# Design review: a nanobody on the LysR-type DNA-binding domain from Microbulbifer sp. A4B17

## The starting design and how it sits

The target is an HTH lysR-type domain-containing protein from Microbulbifer sp. A4B17. Domains of this family typically bind DNA through a helix-turn-helix.

Target sequence: MIPSDFQLGPLSAFVSPMRKLPFANLLVTFDAAARHLSFKEAAEELFITPSAVGHQVRALEKEHQTKLFVRLNRYLELTTIGKQYHRKIAGALQSLRRVTSELLDRS

The binder is a nanobody, numbered sequentially along the chain shown, not by an antibody scheme.

Starting design: QVQLVESGGGLVQAGGSLRLSCAASGFDISSYGMYWYRQAPGKEREWVAAISSGGSSTEYADSVKGRFTISRDNAKNTVYLQMNSLKPEDTAVYYCYVFAGEDYWGQGTQVTVSA

The two are predicted to dock like this:
Amino acid sequence: MIPSDFQLGPLSAFVSPMRKLPFANLLVTFDAAARHLSFKEAAEELFITPSAVGHQVRALEKEHQTKLFVRLNRYLELTTIGKQYHRKIAGALQSLRRVTSELLDRS
Amino acid sequence: QVQLVESGGGLVQAGGSLRLSCAASGFDISSYGMYWYRQAPGKEREWVAAISSGGSSTEYADSVKGRFTISRDNAKNTVYLQMNSLKPEDTAVYYCYVFAGEDYWGQGTQVTVSA
């Protein structure tokens, strides 16, 4: 049963201290950008545009109110926080892929 | 398992050149940006150069810009550092590095530049 205060104020931004989970596509895009160190090359892997990669990374940074990358000219580098976050996200994505594969292979 | 092995270090006179190689095994470098770092005696390890997974972007520390060139051959799973116009202050152990879910460092290769 969902708590009644959760049901009564679902859109109150100031009620919950816990961060919302980002959309999975933002995390997948962040993972690719972090591995490639290039929005262009991440976009090639994901079959989307480099502009879309940049937008999704920026959306994730805005959601967390922190910079995950630093840009210098055409070079992309993870911040210290970005590396720490990517380490955890890479593991989480691996776990999700593993669980999904195990489900599909139960037959 | 992921392994990075550097080679090509040695003793060279100032003004000389060396080419370092970093052979990767246990993963495919074609999906990963790669780095070179160095550590001189008594100093902290410092970043030297970086290259994106496809090689479209490179960047260098100011102290080596114009003298060093990072490159990669993804078919050989290898990253290179061409070091020209070497100076005694370039003397250090040079490390190849990748972040592939974890931090992976090579064992390092010694570069010594004599005056």

Everything below is computed: the structures are predicted, and each verdict rests on a structure model's score for the interface, with no assay behind it.

In the starting model, CDR1 lies along the target's Arg35 to Leu37 stretch. Binder Tyr32 rests on Arg35, Gly33 pairs backbone to backbone with Arg35, and Tyr35 covers Leu37. In CDR2, Ser52, Ser53, Gly54 and Ser56 hydrogen-bond around target Glu41, with Ser53 also reaching His36. Ser57 bonds to the backbone of Arg74, while Ala50 and Glu59 touch Tyr75. In CDR3, Phe99 covers Leu78, Lys83, His86 and Arg87, Tyr97 bonds to Lys83, and Glu102 and Asp103 form salt bridges with Arg87 and Lys83.

## Ile51Leu with Gly101Ala

Ile51 in CDR2 has only light contact with target Leu37, and Gly101 in CDR3 only light contact with Arg87. Applied to the best design so far, which is still the start, the pair is predicted to disfavor binding strongly.

The model settles on no reliable placement, so there are no new contacts to read. Perhaps the extra methyl at 101 crowds Arg87, but the pair does not show which swap matters. Neither is kept.

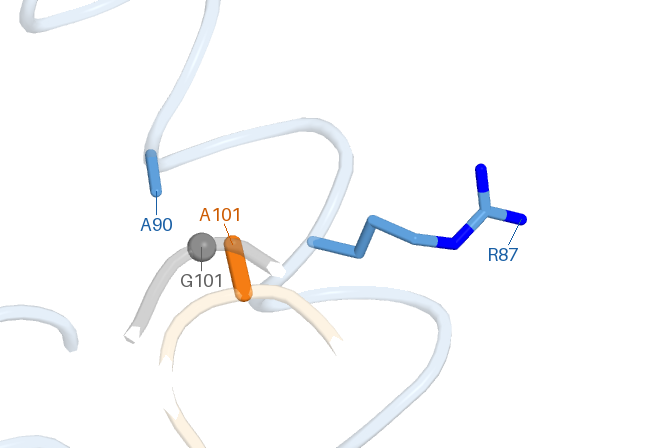
Gly101Ala near target Arg87 and Ala90, with the old side chain in gray, the new one in orange and the target's residues in blue. In every panel, a dashed line is a polar contact in that particular model; the description keeps to bonds found in a majority of the models.

## Tyr32Leu with Ser52Leu and Ser53Ala

Tyr32 lies on target Arg35, Ser52 hydrogen-bonds to Glu41, and Ser53 bonds to both His36 and Glu41. Against the best design so far, the triple swap is predicted to leave the nanobody a much poorer binder.

Again no dependable pose emerges. A likely factor is polarity: leucine and alanine side chains cannot hydrogen-bond to Glu41 as serine can. The three swaps are not separated, and all are dropped.

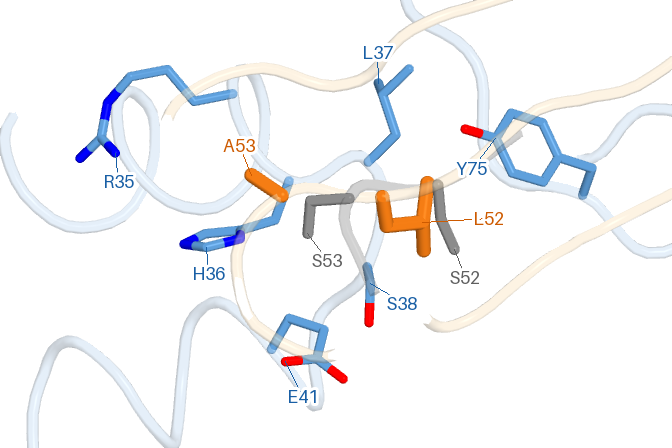
Ser52Leu and Ser53Ala, shown with target Arg35, His36, Leu37, Ser38, Glu41 and Tyr75.

## Ser53Asp

This swap stands alone. Ser53 sits in CDR2 against target His36, pairing with its backbone and also hydrogen-bonding to Glu41. Next to the best design so far, the Ser53Asp variant is predicted to bind the target far worse.

The model gives no trustworthy contacts for Asp53. The probable reason is charge: an acid here faces the acidic Glu41. Ser53 stays.

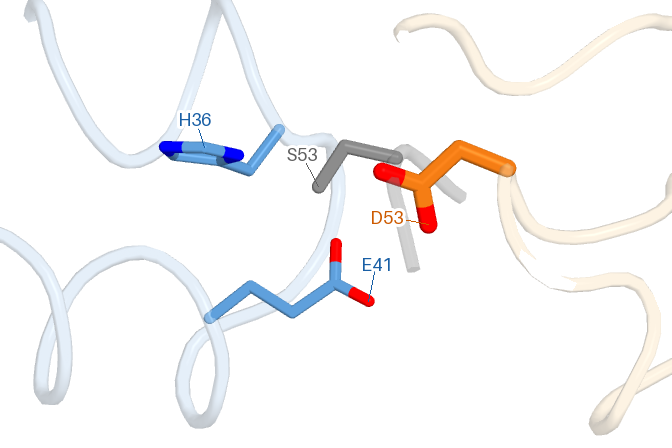
Ser53Asp beside target His36 and Glu41.

## Ser57Asp with Phe99Trp

Ser57, at the end of CDR2, hydrogen-bonds to the backbone of target Arg74. Phe99 in CDR3 covers Leu78, Lys83, His86 and Arg87. According to the structural model, the two swaps together greatly increase predicted binding to the target.

Asp57 now bonds to Ser38 and lies against Arg74, while Trp99 keeps all of Phe99's neighbors and adds a hydrogen bond to His86. An acid near Arg74 and a larger aromatic with a polar group both suit their surroundings, though the credit cannot be divided. Both swaps carry forward.

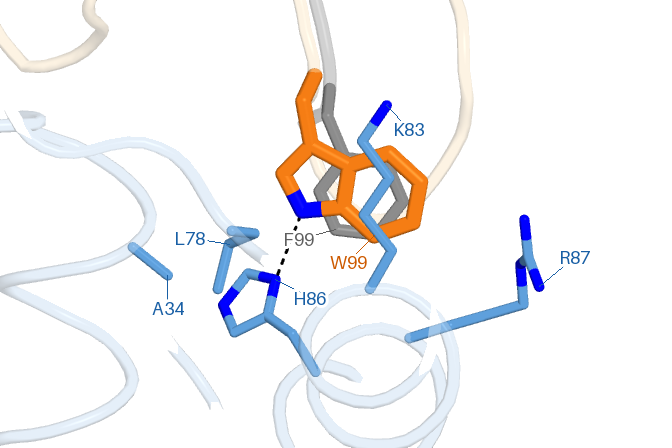
Phe99Trp among target Ala34, Leu78, Lys83, His86 and Arg87.

## Ser31Thr

Ser31 in CDR1 makes only passing contact with target Arg35, His36 and Glu45. Applied to the best design so far, Ser31Thr is predicted to be roughly binding-neutral.

Thr31 rests more firmly on His36. One added methyl is a small change in size, which may be why little shifts. Ser31 is retained.

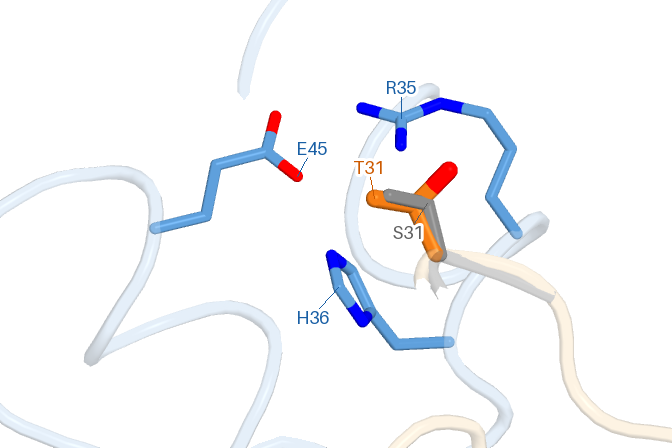
Ser31Thr near target Arg35, His36 and Glu45.

## Tyr35His

Tyr35, at the end of CDR1, lies against target Leu37 and Tyr75 and hydrogen-bonds to Tyr75. Against the best design so far, Tyr35His is predicted to leave the nanobody a better binder, by a clear margin.

His35 keeps the bond to Tyr75 but gives up the packing, and Asp103 loses its salt bridge with Lys83. The contact changes alone do not explain a gain; perhaps a smaller, polar ring fits more easily here. His35 carries forward.

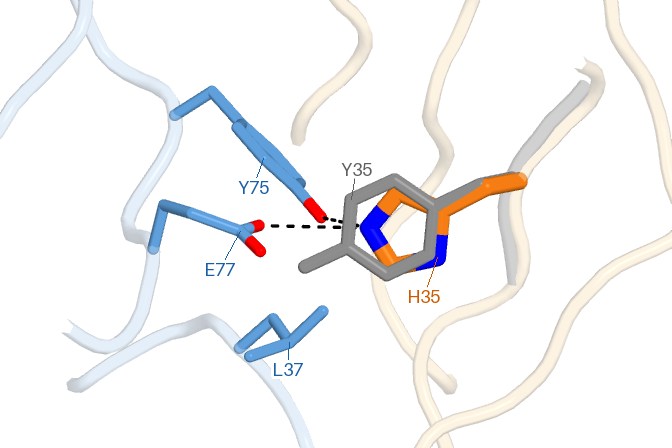
Tyr35His with target Leu37, Tyr75 and Glu77.

## Ser31Thr with Tyr32Phe

On the His35 background, Ser31 still has only loose contact with target Arg35, His36 and Glu45, and Tyr32 still lies on Arg35. Next to the best design so far, the double variant is predicted to bind the target about equally well.

Thr31 settles on His36, and Phe32 stays on Arg35. Tyr32's hydroxyl makes no listed contact, so its loss plausibly costs little. Neither swap is adopted.

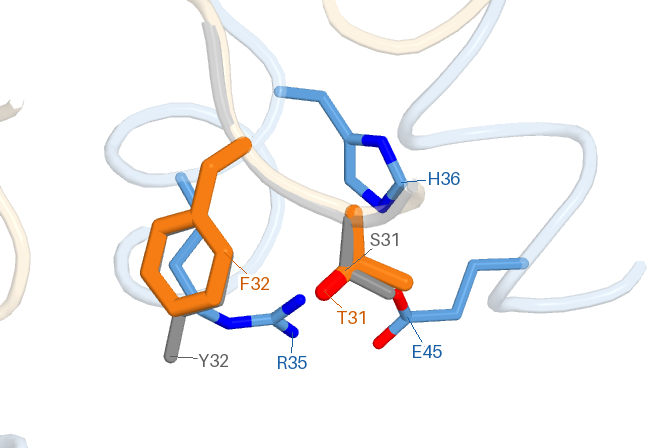
Ser31Thr and Tyr32Phe near target Arg35, His36 and Glu45.

## Ser31Thr on its own again

The same threonine swap now appears without Phe32, still on the His35 background, where Ser31 only grazes Arg35, His36 and Glu45. According to the structural model, Ser31Thr leaves predicted binding to the target about unaffected.

Thr31 again rests on His36. As before, the change in size is probably too small to matter. Taken with the previous variant, this suggests that Tyr32Phe is also close to neutral. Ser31 remains.

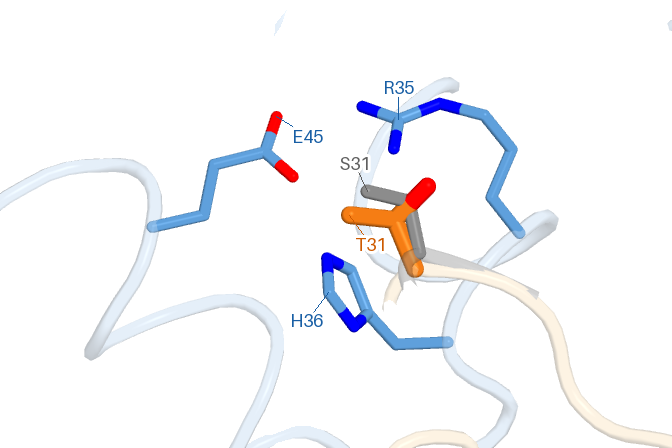
Ser31Thr on the His35 background, with target Arg35, His36 and Glu45.

## Ser52Leu with Gly101Asn

Ser52 hydrogen-bonds to target Glu41, and Gly101 lies lightly against His86 and Arg87. Applied to the best design so far, this pair is predicted to disfavor binding strongly.

The model cannot place the variant with any assurance. Leucine offers a nonpolar side chain where Glu41 had a polar partner, a likely cost, but Asn101 may contribute too. Both swaps are dropped.

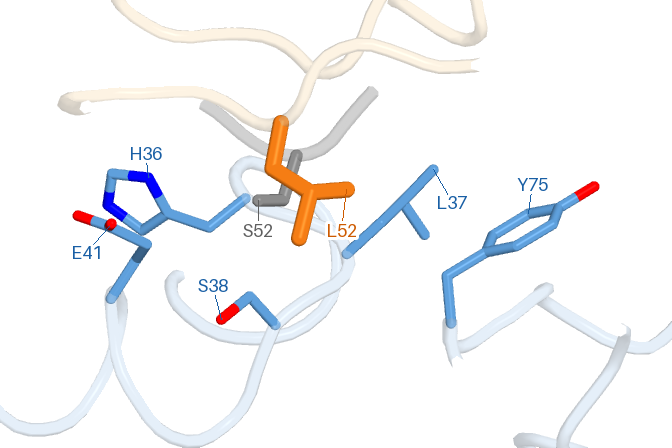
Ser52Leu with target His36, Leu37, Ser38, Glu41 and Tyr75.

## Gly33Gln

Gly33 in CDR1 has no side chain and pairs backbone to backbone with target Arg35. Against the best design so far, Gly33Gln is predicted to leave the nanobody a much poorer binder.

The Arg35 pairing survives, Gln33 reaches Leu37, and Glu59 and Asp103 gain salt bridges with Arg74 and Lys83. However, His35 loses its bond to Tyr75, Ala50 leaves Tyr75, and Ser53 loses its backbone pairing with His36. The likely problem is size, with the added side chain displacing its neighbors. Gly33 stays.

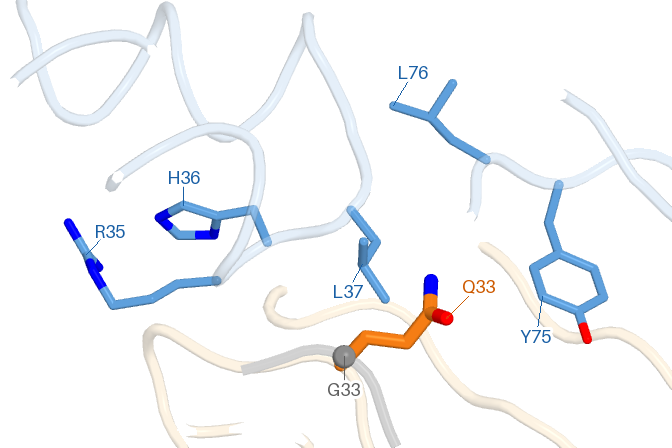
Gly33Gln with target Arg35, His36, Leu37, Tyr75 and Leu76.

## Ser31Glu with His35Tyr and Trp99Tyr

Ser31 touches target Arg35, His36 and Glu45 lightly, His35 bonds to Tyr75, and Trp99 covers Leu78, Lys83, His86 and Arg87 while bonding to His86. Next to the best design so far, the triple variant is predicted to bind the target far worse.

Yet Glu31 forms a salt bridge with Arg35, Tyr35 lies on Leu37 and Tyr75, Tyr99 keeps Trp99's listed contacts, and Asp103 gains salt bridges with Lys83 and Arg87. The contacts do not explain the drop. Restoring the bulkier Tyr35 may be part of it. None of the three is kept.

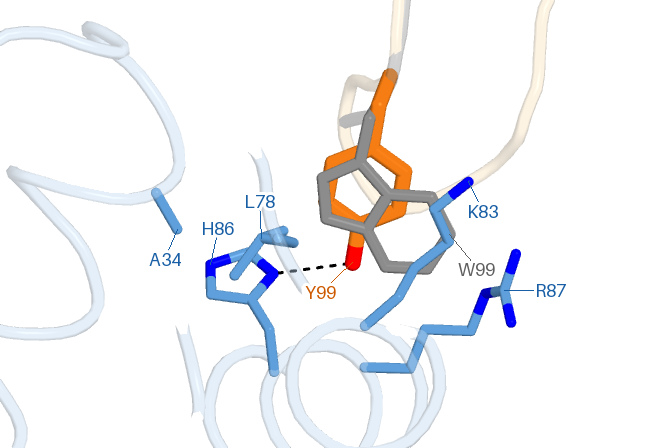
Trp99Tyr among target Ala34, Leu78, Lys83, His86 and Arg87.

## Tyr32Phe with Ala50Pro and Ile51Pro

Tyr32 lies on target Arg35, Ala50 on Tyr75, and Ile51 only skims Tyr75. According to the structural model, the three swaps together clearly increase predicted binding to the target.

The pose shifts. Phe32 stays on Arg35, Pro50 has no steady contact, and Pro51 rests on Glu41. The backbones of Ser31 and Gly33 now bond to Arg35 and His36, and His35 trades Tyr75 for the backbone of His36. Ser53 loses its bonds to His36. Phe32 looked near neutral earlier, so the prolines probably matter more, but the contacts do not say how. All three carry forward.

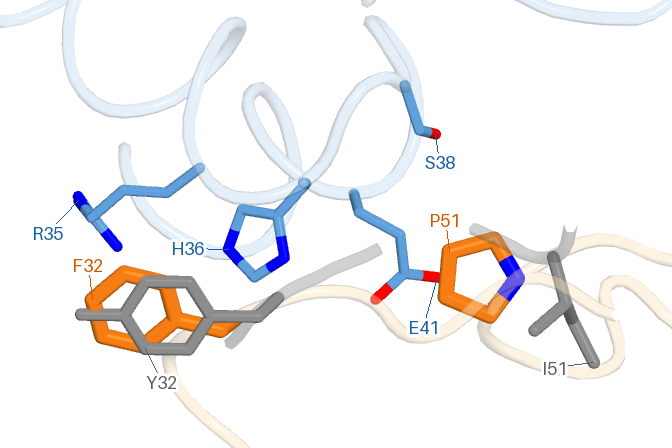
Tyr32Phe and Ile51Pro with target Arg35, His36, Ser38 and Glu41.

## Gly33Tyr with His35Trp and Gly54Gln

Gly33 now bonds through its backbone to target Arg35 and His36. His35 lies on Leu37 and bonds to the backbones of His36 and Leu37, and Gly54 lightly meets Lys40. Applied to the best design so far, the triple swap is predicted to disfavor binding strongly.

No credible arrangement is left to inspect. All three side chains are larger, so crowding is the natural suspicion, without saying where. All are dropped.

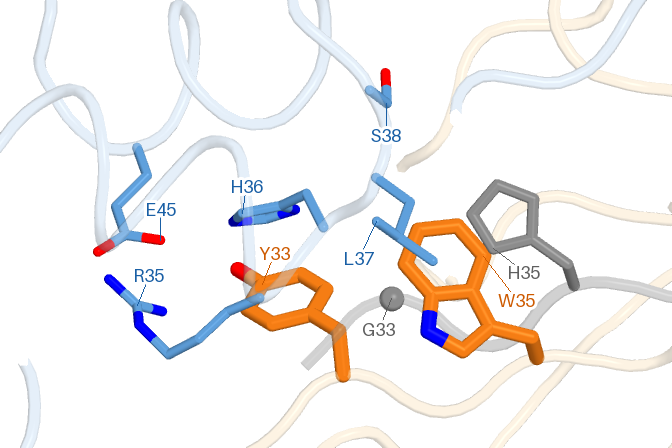
Gly33Tyr and His35Trp with target Arg35, His36, Leu37, Ser38 and Glu45.

## Ser53Gln with Asp103Trp

Since the pose shift, Ser53 has no steady target contact, while Asp103 holds a salt bridge with target Lys83. Against the best design so far, the pair is predicted to leave the nanobody a much poorer binder.

Gln53 only brushes Lys40, Glu41 and Glu44, and Trp103 lies on Leu37 and Glu77. Gly33 and His35 lose their bonds to His36, and Ser52 loses Glu41. Giving up an acid beside Lys83 is a plausible cause, though Gln53 is not excluded. Neither swap is kept.

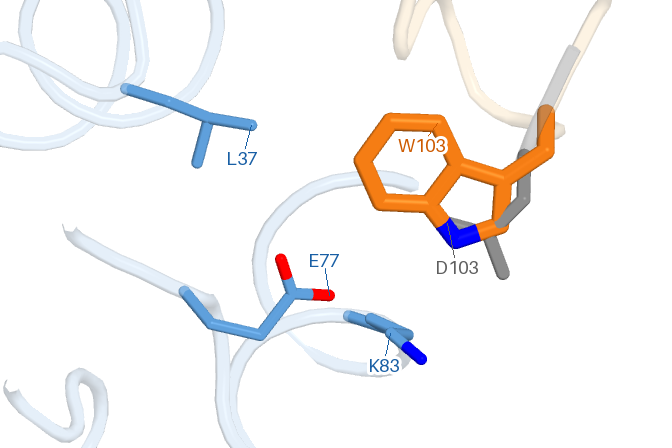
Asp103Trp with target Leu37, Glu77 and Lys83.

## Tyr97Phe

Tyr97 in CDR3 now lies against target Leu37. Next to the best design so far, the Tyr97Phe variant is predicted to bind the target about equally well.

Phe97 touches Leu37 more loosely, while Trp99 gains packing on His86. Both residues are aromatic and similar in size, which fits the small effect. Tyr97 is retained.

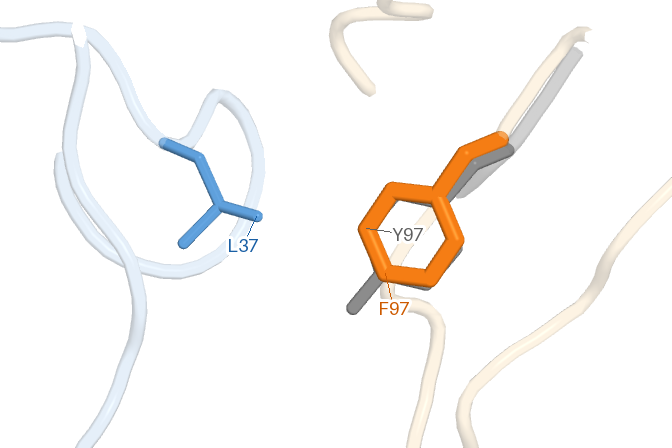
Tyr97Phe beside target Leu37.

## His35Tyr with Gly54Ser and Trp99Leu

His35 lies on target Leu37 and bonds to the backbones of His36 and Leu37. Gly54 lightly meets Lys40, and Trp99 covers Leu37, Leu78, Lys83 and Arg87 while bonding to His86. According to the structural model, the three swaps together greatly decrease predicted binding to the target.

The predicted complex is too uncertain to yield contacts. Leucine lacks the aromatic ring and the polar group of Trp99, a likely loss, but the swaps are not separated. None is adopted.

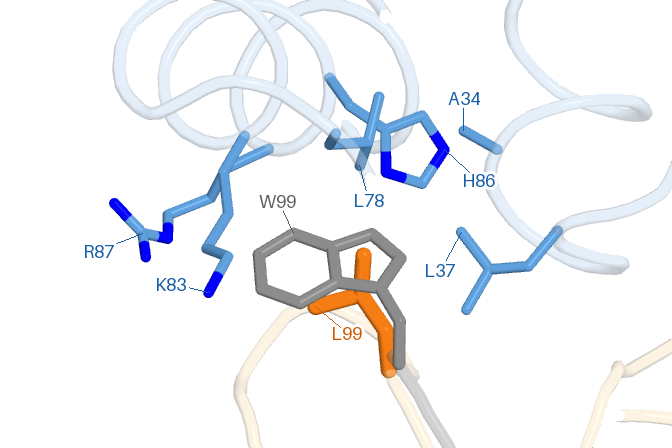
Trp99Leu among target Ala34, Leu37, Leu78, Lys83, His86 and Arg87.

## The best design overall

The best design is the one carrying Tyr32Phe, Tyr35His, Ala50Pro, Ile51Pro, Ser57Asp and Phe99Trp. It is predicted to bind far better than the start.

Final design: QVQLVESGGGLVQAGGSLRLSCAASGFDISSFGMHWYRQAPGKEREWVAPPSSGGSDTEYADSVKGRFTISRDNAKNTVYLQMNSLKPEDTAVYYCYVWAGEDYWGQGTQVTVSA

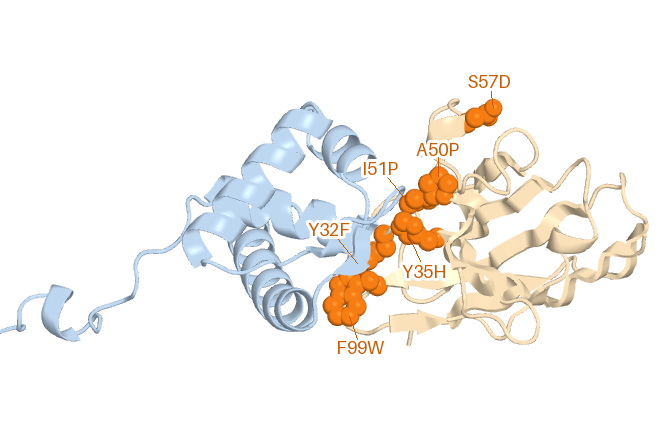
The whole final complex, with the target in pale blue, the binder in pale orange and the side chains that differ from the start as orange spheres.

## What this target wants from a binder

The predictions favor a broad aromatic at binder position 99, over target Leu78, Lys83, His86 and Arg87. Trp99 arrived with Asp57, so their shares are unknown, and Asp57 has no steady contact in the final model. Nearby, the acids Glu102 and Asp103 answer Arg87 and Lys83. Replacing Asp103 coincided with a large predicted loss.

Along Arg35 to Leu37, position 33 needs glycine: glutamine alone is costly. Position 35 favors histidine over tyrosine, and bulkier rings there appear only in failing groups. Position 32 accepts Phe or Tyr, position 97 likewise, and position 31 tolerates Ser or Thr.

Facing Glu41, a small polar residue suits position 52, and an added acid at 53 is best avoided. Pro50 and Pro51 look useful as a set with Phe32. Substitutions at Gly54 and Gly101 occur only in failing combinations, so keeping both glycines is the cautious choice, not a proven need.